The target is a MoaD family protein from Heimdallarchaeum: MSSSLPSVTVLFYSKIKQLVGKKKIDLNSDSIEDLLQKLFTLFGRSLFDELMLDEGVIKPQWRIVVNGRNINLLSGLSTKLKGGDLIAIVPAIAGG

The starting binder is a nanobody of 118 residues: EVQLQESGGGLVQAGGSLRLSCAASGSTISIYSMGWYRQAPGKQREVVAVIFSDGLIVYVDSVKGRFTISRDNAKNTVYLQMNSLKPEDTAVYYCNVERRLKFYYIEWGKGTLVTVSS

Structure prediction before any mutation:
């Protein structure tokens, strides 16, 4: 793979892990928006439909967390990523 | 509007090679991901290889080490070099361009048939 963007790891939980078929993936990406686009390209419409209300809004049952912090406390979908970042897509309601 | 034309399909014996091309016209493709997908009779279309606009390349496991995707931005063309072909690779191969989040856009080529005989 030849990309100038940072190498990051995405962790999948619950229904999203089932849809993706794996618990993690390593990708190159410099923002949450870019990362989601890549995930939707790789894993298709079912992932989009589970995670998103529309092209810019994450469904309230899901949270995207970068190194332990919800992106809502950062810059949302515009949150920038750096090498080694861990991105988790987790249910918003504990229990899982 | 992007228009896509695949070429390079055909009949080949197992162990052989083919190179598919997908020429894009109508728009600059640098902001899109481009990919190769395939559909065997009676099966769902599946991803084979994707090259993202930043150069990241991802393959499905069954083709890793045998297939290589590449892109020539000056010719607005994406390629799929297919080596060590197996009968299981027999399918109609489609190229696409897509961007799913910000500019929700997908265009597909018409497909090119690859038949791998045993």
């Amino acid at each position: 793979m030849s990309s100038s963007l940072p190498s990051v790891t995405v962790l999948f939980y619950s229904k999203i892990k089932q849809l993706v078929g794996k618990k993690k993936i390593d990708l190159n990406s410099d923002s949450i928006e870019d990362l989601l686009q890549k995930l939707f390209t790789l894993f298709g419409r079912s992932l989009f439909d589970e995670l998103m209300l529309d092209e810019g809004v994450i469904k309230p049952q899901w949270r995207i967390v970068v190194n332990g912090r919800n992106i809502n406390l950062l810059s949302g979908l515009s949150t920038k990523l750096k090498g080694g970042d861990l991105i988790a897509i987790v249910p918003a309601i504990a229990g899982g | 509007e992007v228009q896509l034309q695949e070429s390079g399909g055909g009949l080949v014996q197992a162990g052989g090679s083919l190179r598919l091309s997908c020429a894009a016209s109508g728009s600059t493709i640098s902001i899109y991901s481009m990919g190769w997908y395939r559909q065997a009779p009676g099966k769902q279309r599946e991803v084979v290889a994707v090259i993202f606009s930043d150069g990241l390349i991802v393959y499905v496991d069954s083709v890793k080490g045998r297939f290589t995707i590449s892109r020539d931005n000056a010719k607005n063309t994406v390629y799929l070099q297919m080596n060590s072909l197996k009968p299981e690779d027999t399918a109609v191969y489609y190229c696409n361009v897509e961007r799913r989040l910000k500019f929700y856009y997908i265009e597909w080529g018409k497909g090119t048939l690859v038949t791998v005989s045993s």

The site centres on a helical stretch of the target that includes Asp34, Gln37, Lys38, Phe40, Thr41 and Leu42. Around it lie the N-terminal tail, the strand from Asp26 to Asn28, and Arg45 and Phe48. Numbering is sequential along each chain and follows no antibody scheme. Every structure and binding effect described here is predicted by computation, not measured. Each variant is built from the best design so far, the working design, and compared with it.

The first variant swaps aspartate 54 to glutamine in CDR2, and computed binding drops sharply. The binder's Asp54 forms a salt bridge with target Lys38, hydrogen-bonds to target Ser3 and rests against target Leu5. With the longer, uncharged glutamine, the complex cannot be modelled with confidence.

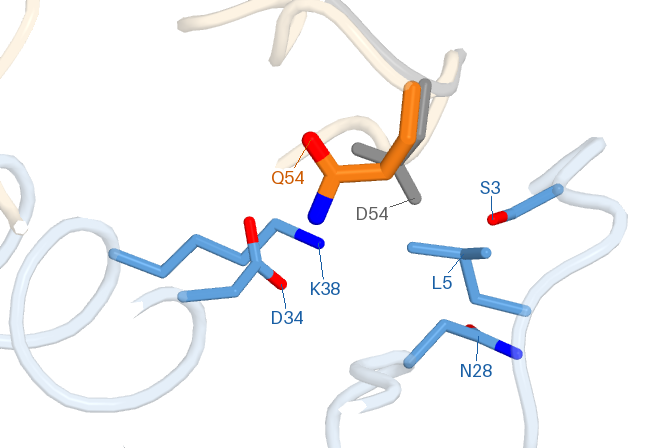
Aspartate 54 to glutamine, overlaid on the earlier pose, with the old side chain gray, the new one orange, and target residues including Ser3, Leu5 and Lys38 blue. In every panel, a dashed line is a polar contact in that particular model; some don't hold up in repeat predictions, and the text doesn't count them.

Swapping leucine 56 to glutamate in CDR2 and tyrosine 104 to phenylalanine in CDR3 improves the modelled interface greatly. Leu56 only lies against the target's Met1, Leu27 and Lys38, whereas Glu56 makes a salt bridge with that lysine and a hydrogen bond to the backbone of target Asn28. Tyr104 grazes the target's Arg45 and Glu55, while Phe104, lacking the hydroxyl, settles against target Phe48. Either the charge pairing or the aromatic contact could explain the gain, and both swaps enter the working design.

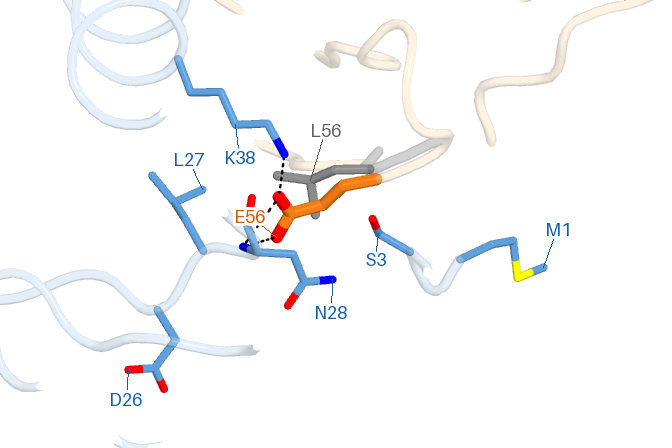
Leucine 56 to glutamate, beside target Met1, Leu27, Asn28 and Lys38.

With aspartate 54 to lysine, the nanobody is predicted to bind far worse. The swap puts a positive charge where an acid paired with target Lys38, so repulsion may add to the loss of the salt bridge. No reliable pose emerges.

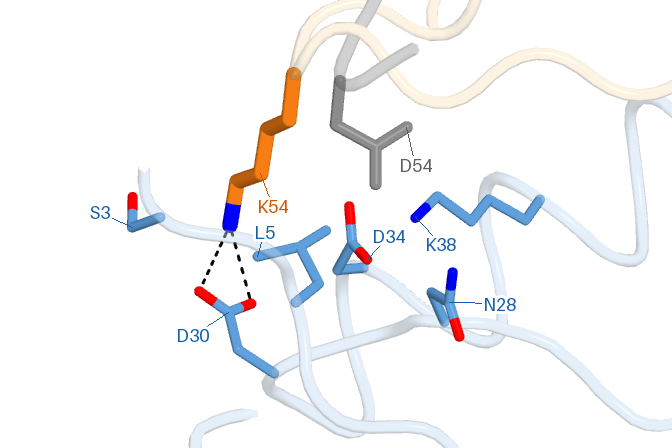
Aspartate 54 to lysine, near target Ser3, Asp34 and Lys38.

Changing phenylalanine 52 to leucine in CDR2 is expected to hurt badly. The ring lies across Lys38, Thr41 and Leu42 on the target helix, and without it the binder's placement becomes uncertain. Leucine is also hydrophobic, but probably cannot supply the same broad, flat surface.

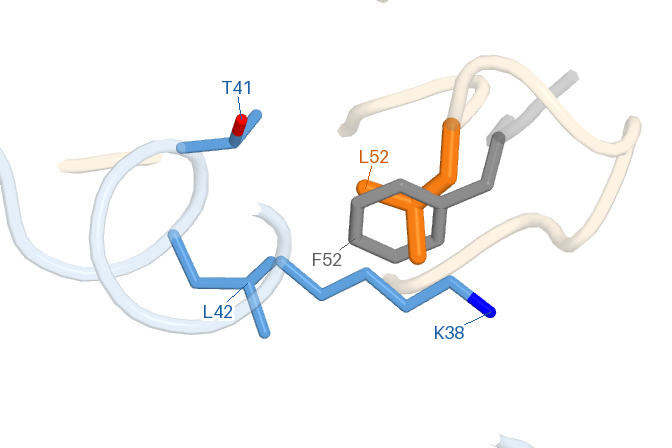
Phenylalanine 52 to leucine, with target Lys38, Thr41 and Leu42.

A variant combining aspartate 54 to asparagine with phenylalanine 104 to leucine is expected to be a much weaker binder. Asparagine keeps the shape of aspartate but not the charge that suits target Lys38, and leucine removes the ring that meets target Phe48. The resulting pose is unreliable, and the two effects cannot be separated.

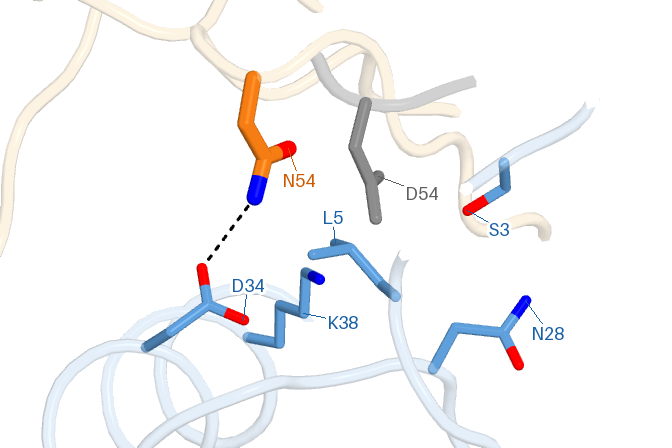
Aspartate 54 to asparagine, with target Ser3, Leu5 and Lys38.

Swapping glutamate 98 to threonine in CDR3 leaves computed binding about the same. Glu98 hydrogen-bonds to target Thr41, which the shorter threonine hardly reaches. That bond seems to be worth little here, and the working design keeps its glutamate.

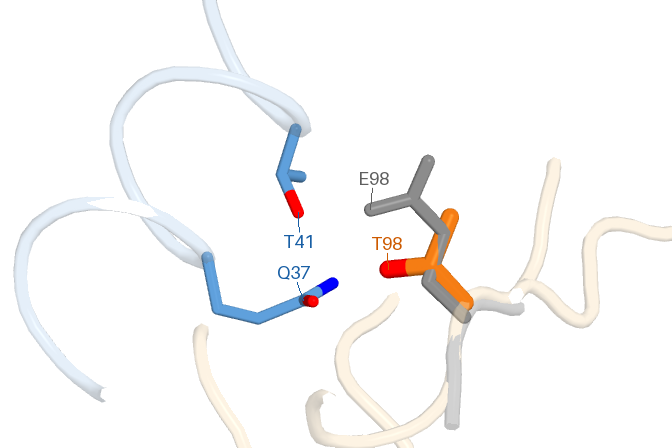
Glutamate 98 to threonine, beside target Gln37 and Thr41.

When glutamate 56 to histidine is paired with phenylalanine 104 to tyrosine, the modelled interface deteriorates severely. Histidine, usually neutral, is a poor substitute in the salt bridge to target Lys38, and tyrosine adds a polar group to the ring that meets target Phe48. Both are plausible causes, but the model is too uncertain to show new contacts.

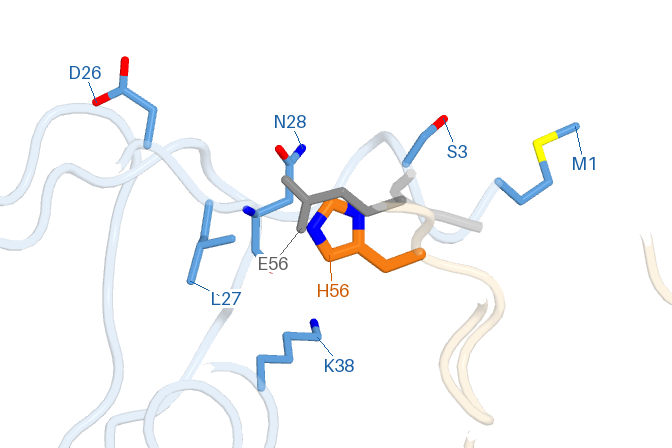
Glutamate 56 to histidine, near target Leu27, Asn28 and Lys38.

The neighbouring swaps aspartate 54 to tyrosine and glycine 55 to valine send computed binding far down. The acid facing target Lys38 is again gone, and no dependable pose is found. The binder's Gly55 only brushes the target's Met1 and Ser2, though valine could also strain the CDR2 turn.

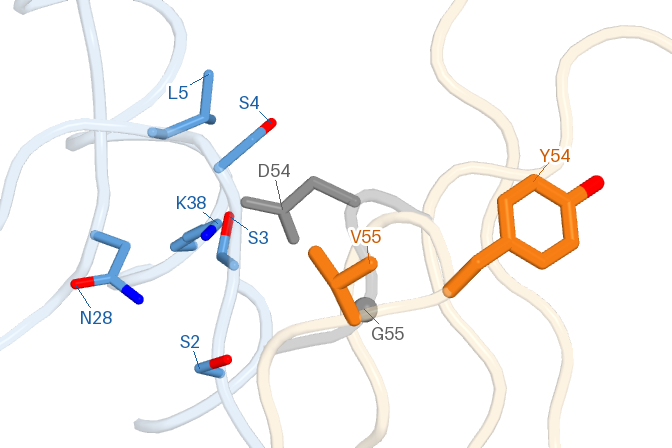
Aspartate 54 to tyrosine and glycine 55 to valine, overlaid on the earlier pose with target Ser2, Ser3, Leu5 and Lys38.

Changing arginine 99 to leucine in CDR3 is expected to help. Arg99 makes only glancing contact with target Gln37, and Leu99 has no consistent partner, so direct contacts do not explain the gain. Elsewhere, the binder's Tyr32 gains hydrogen bonds to target Asp34 and contact with target Gln37, while its Val50 and Glu98 stop packing against target Thr41. The loops may be settling differently. Leu99 joins the working design.

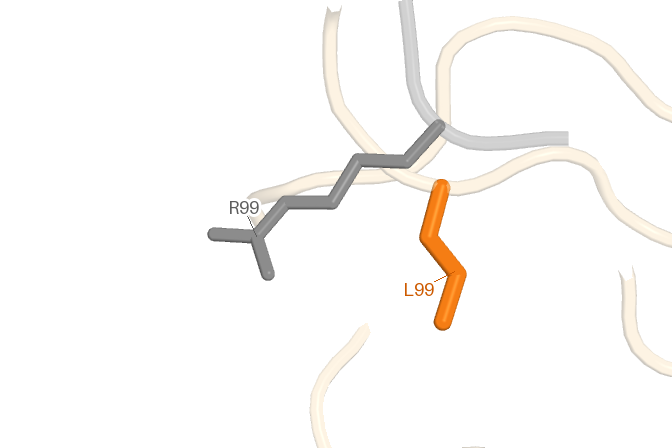
Arginine 99 to leucine, with no target residue near enough to draw.

Reverting glutamate 56 to leucine and phenylalanine 104 to tyrosine gives a design predicted to bind much worse. Leu56 still touches the target's Leu27, Asn28 and Lys38, but without the salt bridge or backbone hydrogen bond. Phe104 by now sits among the target's Phe40, Gly44, Arg45 and Phe48, whereas Tyr104 merely skims target Glu55. An added backbone hydrogen bond from the binder's Asp54 to target Ser3 does not compensate.

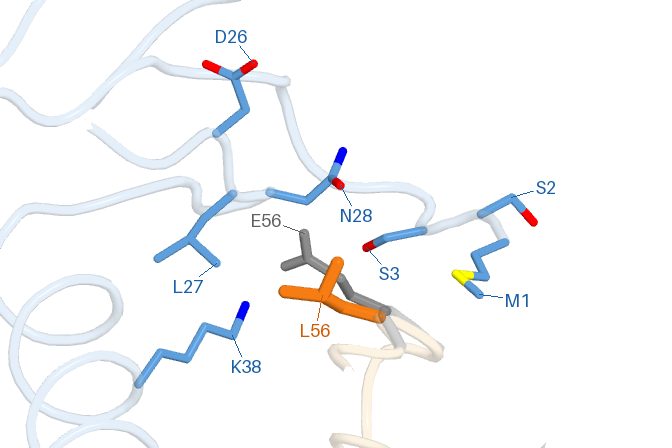
Glutamate 56 to leucine, with target Leu27, Asn28 and Lys38.

The next variant swaps tyrosine 32 to arginine in CDR1 and phenylalanine 52 to methionine, and computed binding falls steeply. Arg32 loses the tyrosine's hold on the target's Asp34, Gln37 and Lys38, perhaps because that lysine repels it. Met52 reaches the same residues as the ring did, but is more flexible. The binder's Asp54 also loses its bond to target Ser3, although framework Tyr37 gains one to the backbone of target Leu42. Neither swap can be blamed alone.

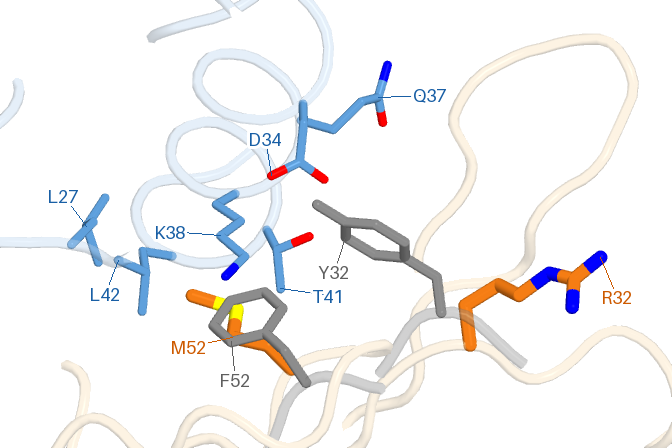
Tyrosine 32 to arginine and phenylalanine 52 to methionine, along target Asp34, Gln37, Lys38, Thr41 and Leu42.

With tyrosine 32 to phenylalanine and, in CDR3, lysine 102 to glycine, the nanobody is expected to be a stronger binder. Phe32 gives up the hydrogen bonds to target Asp34 but stays against the target's Gln37 and Lys38, suggesting that the ring matters more than the hydroxyl. Lys102 scarcely meets the target, while Gly102 bonds to target Gln37 through its backbone, possibly helped by glycine's freedom to bend. Both swaps are carried forward.

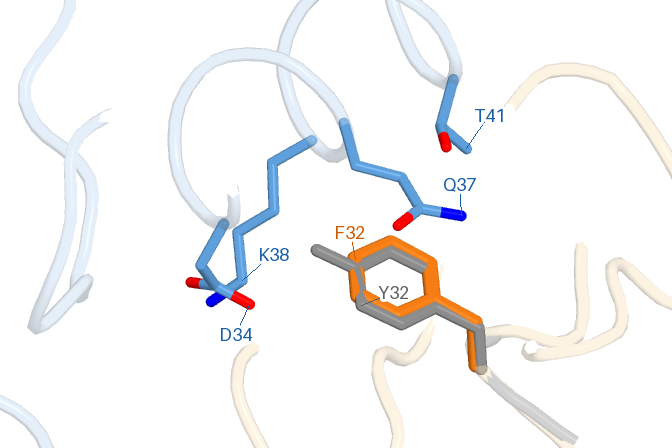
Tyrosine 32 to phenylalanine, beside target Asp34, Gln37 and Lys38.

Valine 50 to phenylalanine and glutamate 56 to tyrosine, both in CDR2, are together expected to hurt greatly. Val50 already touches target Leu42, so a ring may crowd that spot, and tyrosine cannot form the salt bridge to target Lys38. The binder can no longer be placed reliably.

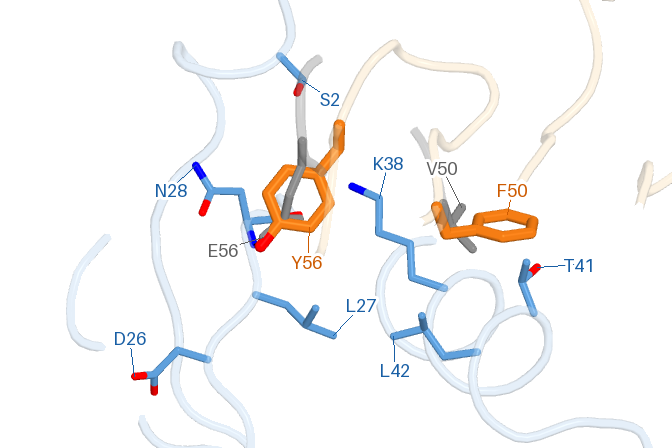
Valine 50 to phenylalanine and glutamate 56 to tyrosine, with target Asn28, Lys38 and Leu42.

Swapping aspartate 54 to serine alongside phenylalanine 104 to leucine makes the modelled interface deteriorate sharply. Serine can hydrogen-bond but offers target Lys38 no charge, and leucine probably covers the target's Phe40 and Phe48 less well than a ring. No trustworthy pose remains to distinguish the two.

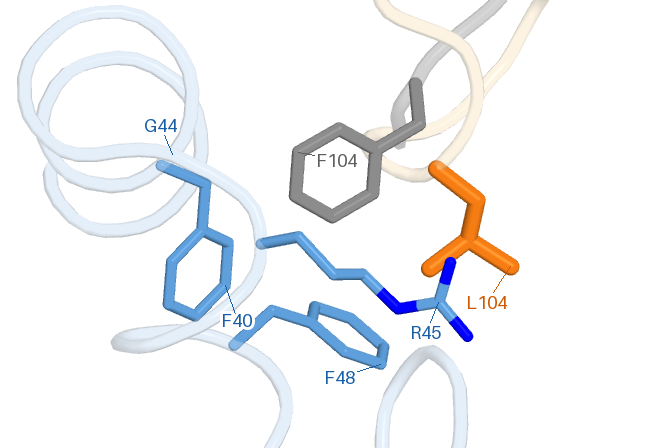
Phenylalanine 104 to leucine, among target Phe40, Gly44, Arg45 and Phe48.

Computed binding goes down with glutamate 98 to alanine and phenylalanine 103 to glycine in CDR3. Ala98 touches target Thr41 but loses the hydrogen bonds to it and to target Gln37. Gly103 gives up a broad contact with the target's Leu36, Gln37, Phe40 and Phe48, and the backbone bond to Gln37 shifts from the binder's Gly102 to Leu99. Since position 98 tolerates threonine in an earlier variant, the missing ring is the likelier cause, though it is not tested alone.

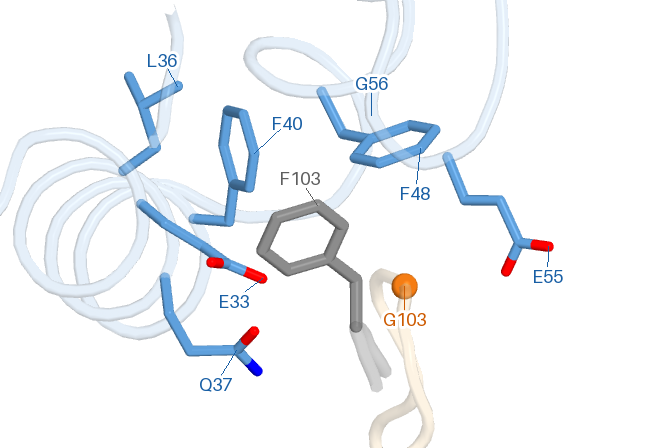
Phenylalanine 103 to glycine, near target Leu36, Gln37, Phe40 and Phe48.

The variant carrying phenylalanine 52 to tyrosine is predicted to bind far worse. Tyr52 gains a hydrogen bond to the backbone of target Lys38 but loses contact with target Leu42. The binder's Asp54 also comes close to the like-charged target Asp34, and its Phe103 gains a backbone bond to target Glu55. The hydroxyl appears to shift the interface at a cost the new bonds cannot repay.

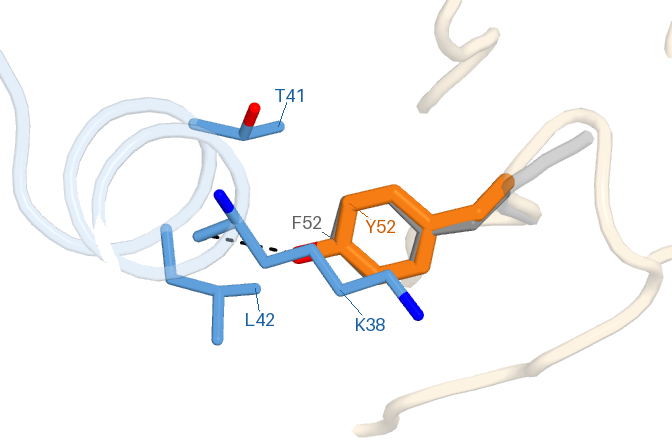
Phenylalanine 52 to tyrosine, against target Lys38, Thr41 and Leu42.

The best design overall carries Phe32, Glu56, Leu99, Gly102 and Phe104, has a confidently modelled interface, and is predicted to bind far better than the start: EVQLQESGGGLVQAGGSLRLSCAASGSTISIFSMGWYRQAPGKQREVVAVIFSDGEIVYVDSVKGRFTISRDNAKNTVYLQMNSLKPEDTAVYYCNVELRLGFFYIEWGKGTLVTVSS

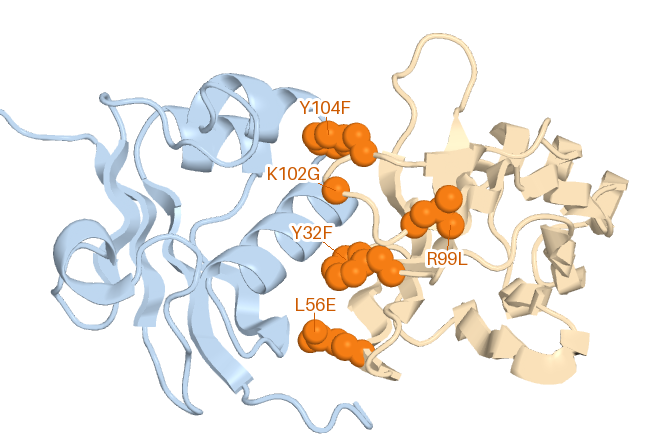
The final complex, with the target pale blue, the binder pale orange and the changed side chains as orange spheres.

The predictions favor a binder that flanks target Lys38 with acids: Asp54, which also holds the target's N-terminal tail, and Glu56, which also bonds to its strand. They favor phenylalanine at binder position 52 across the helix, with Val50 and Val58 against target Leu42, and Phe32 against the target's Gln37 and Lys38. In CDR3, they favor Phe103 and Phe104 over the target's Phe40 and Phe48, with leucine at 99 and glycine at 102 in place of basic residues. Position 98 looks more tolerant, and the evidence for 32, 56 and 102 to 104 comes only from paired swaps.

The predictions argue against neutral or positive residues at binder positions 54 and 56, and against trading the interface rings for smaller side chains. They also disfavor tyrosine at 52 and probably at 104, where a plain hydrophobic ring appears to suit this target better.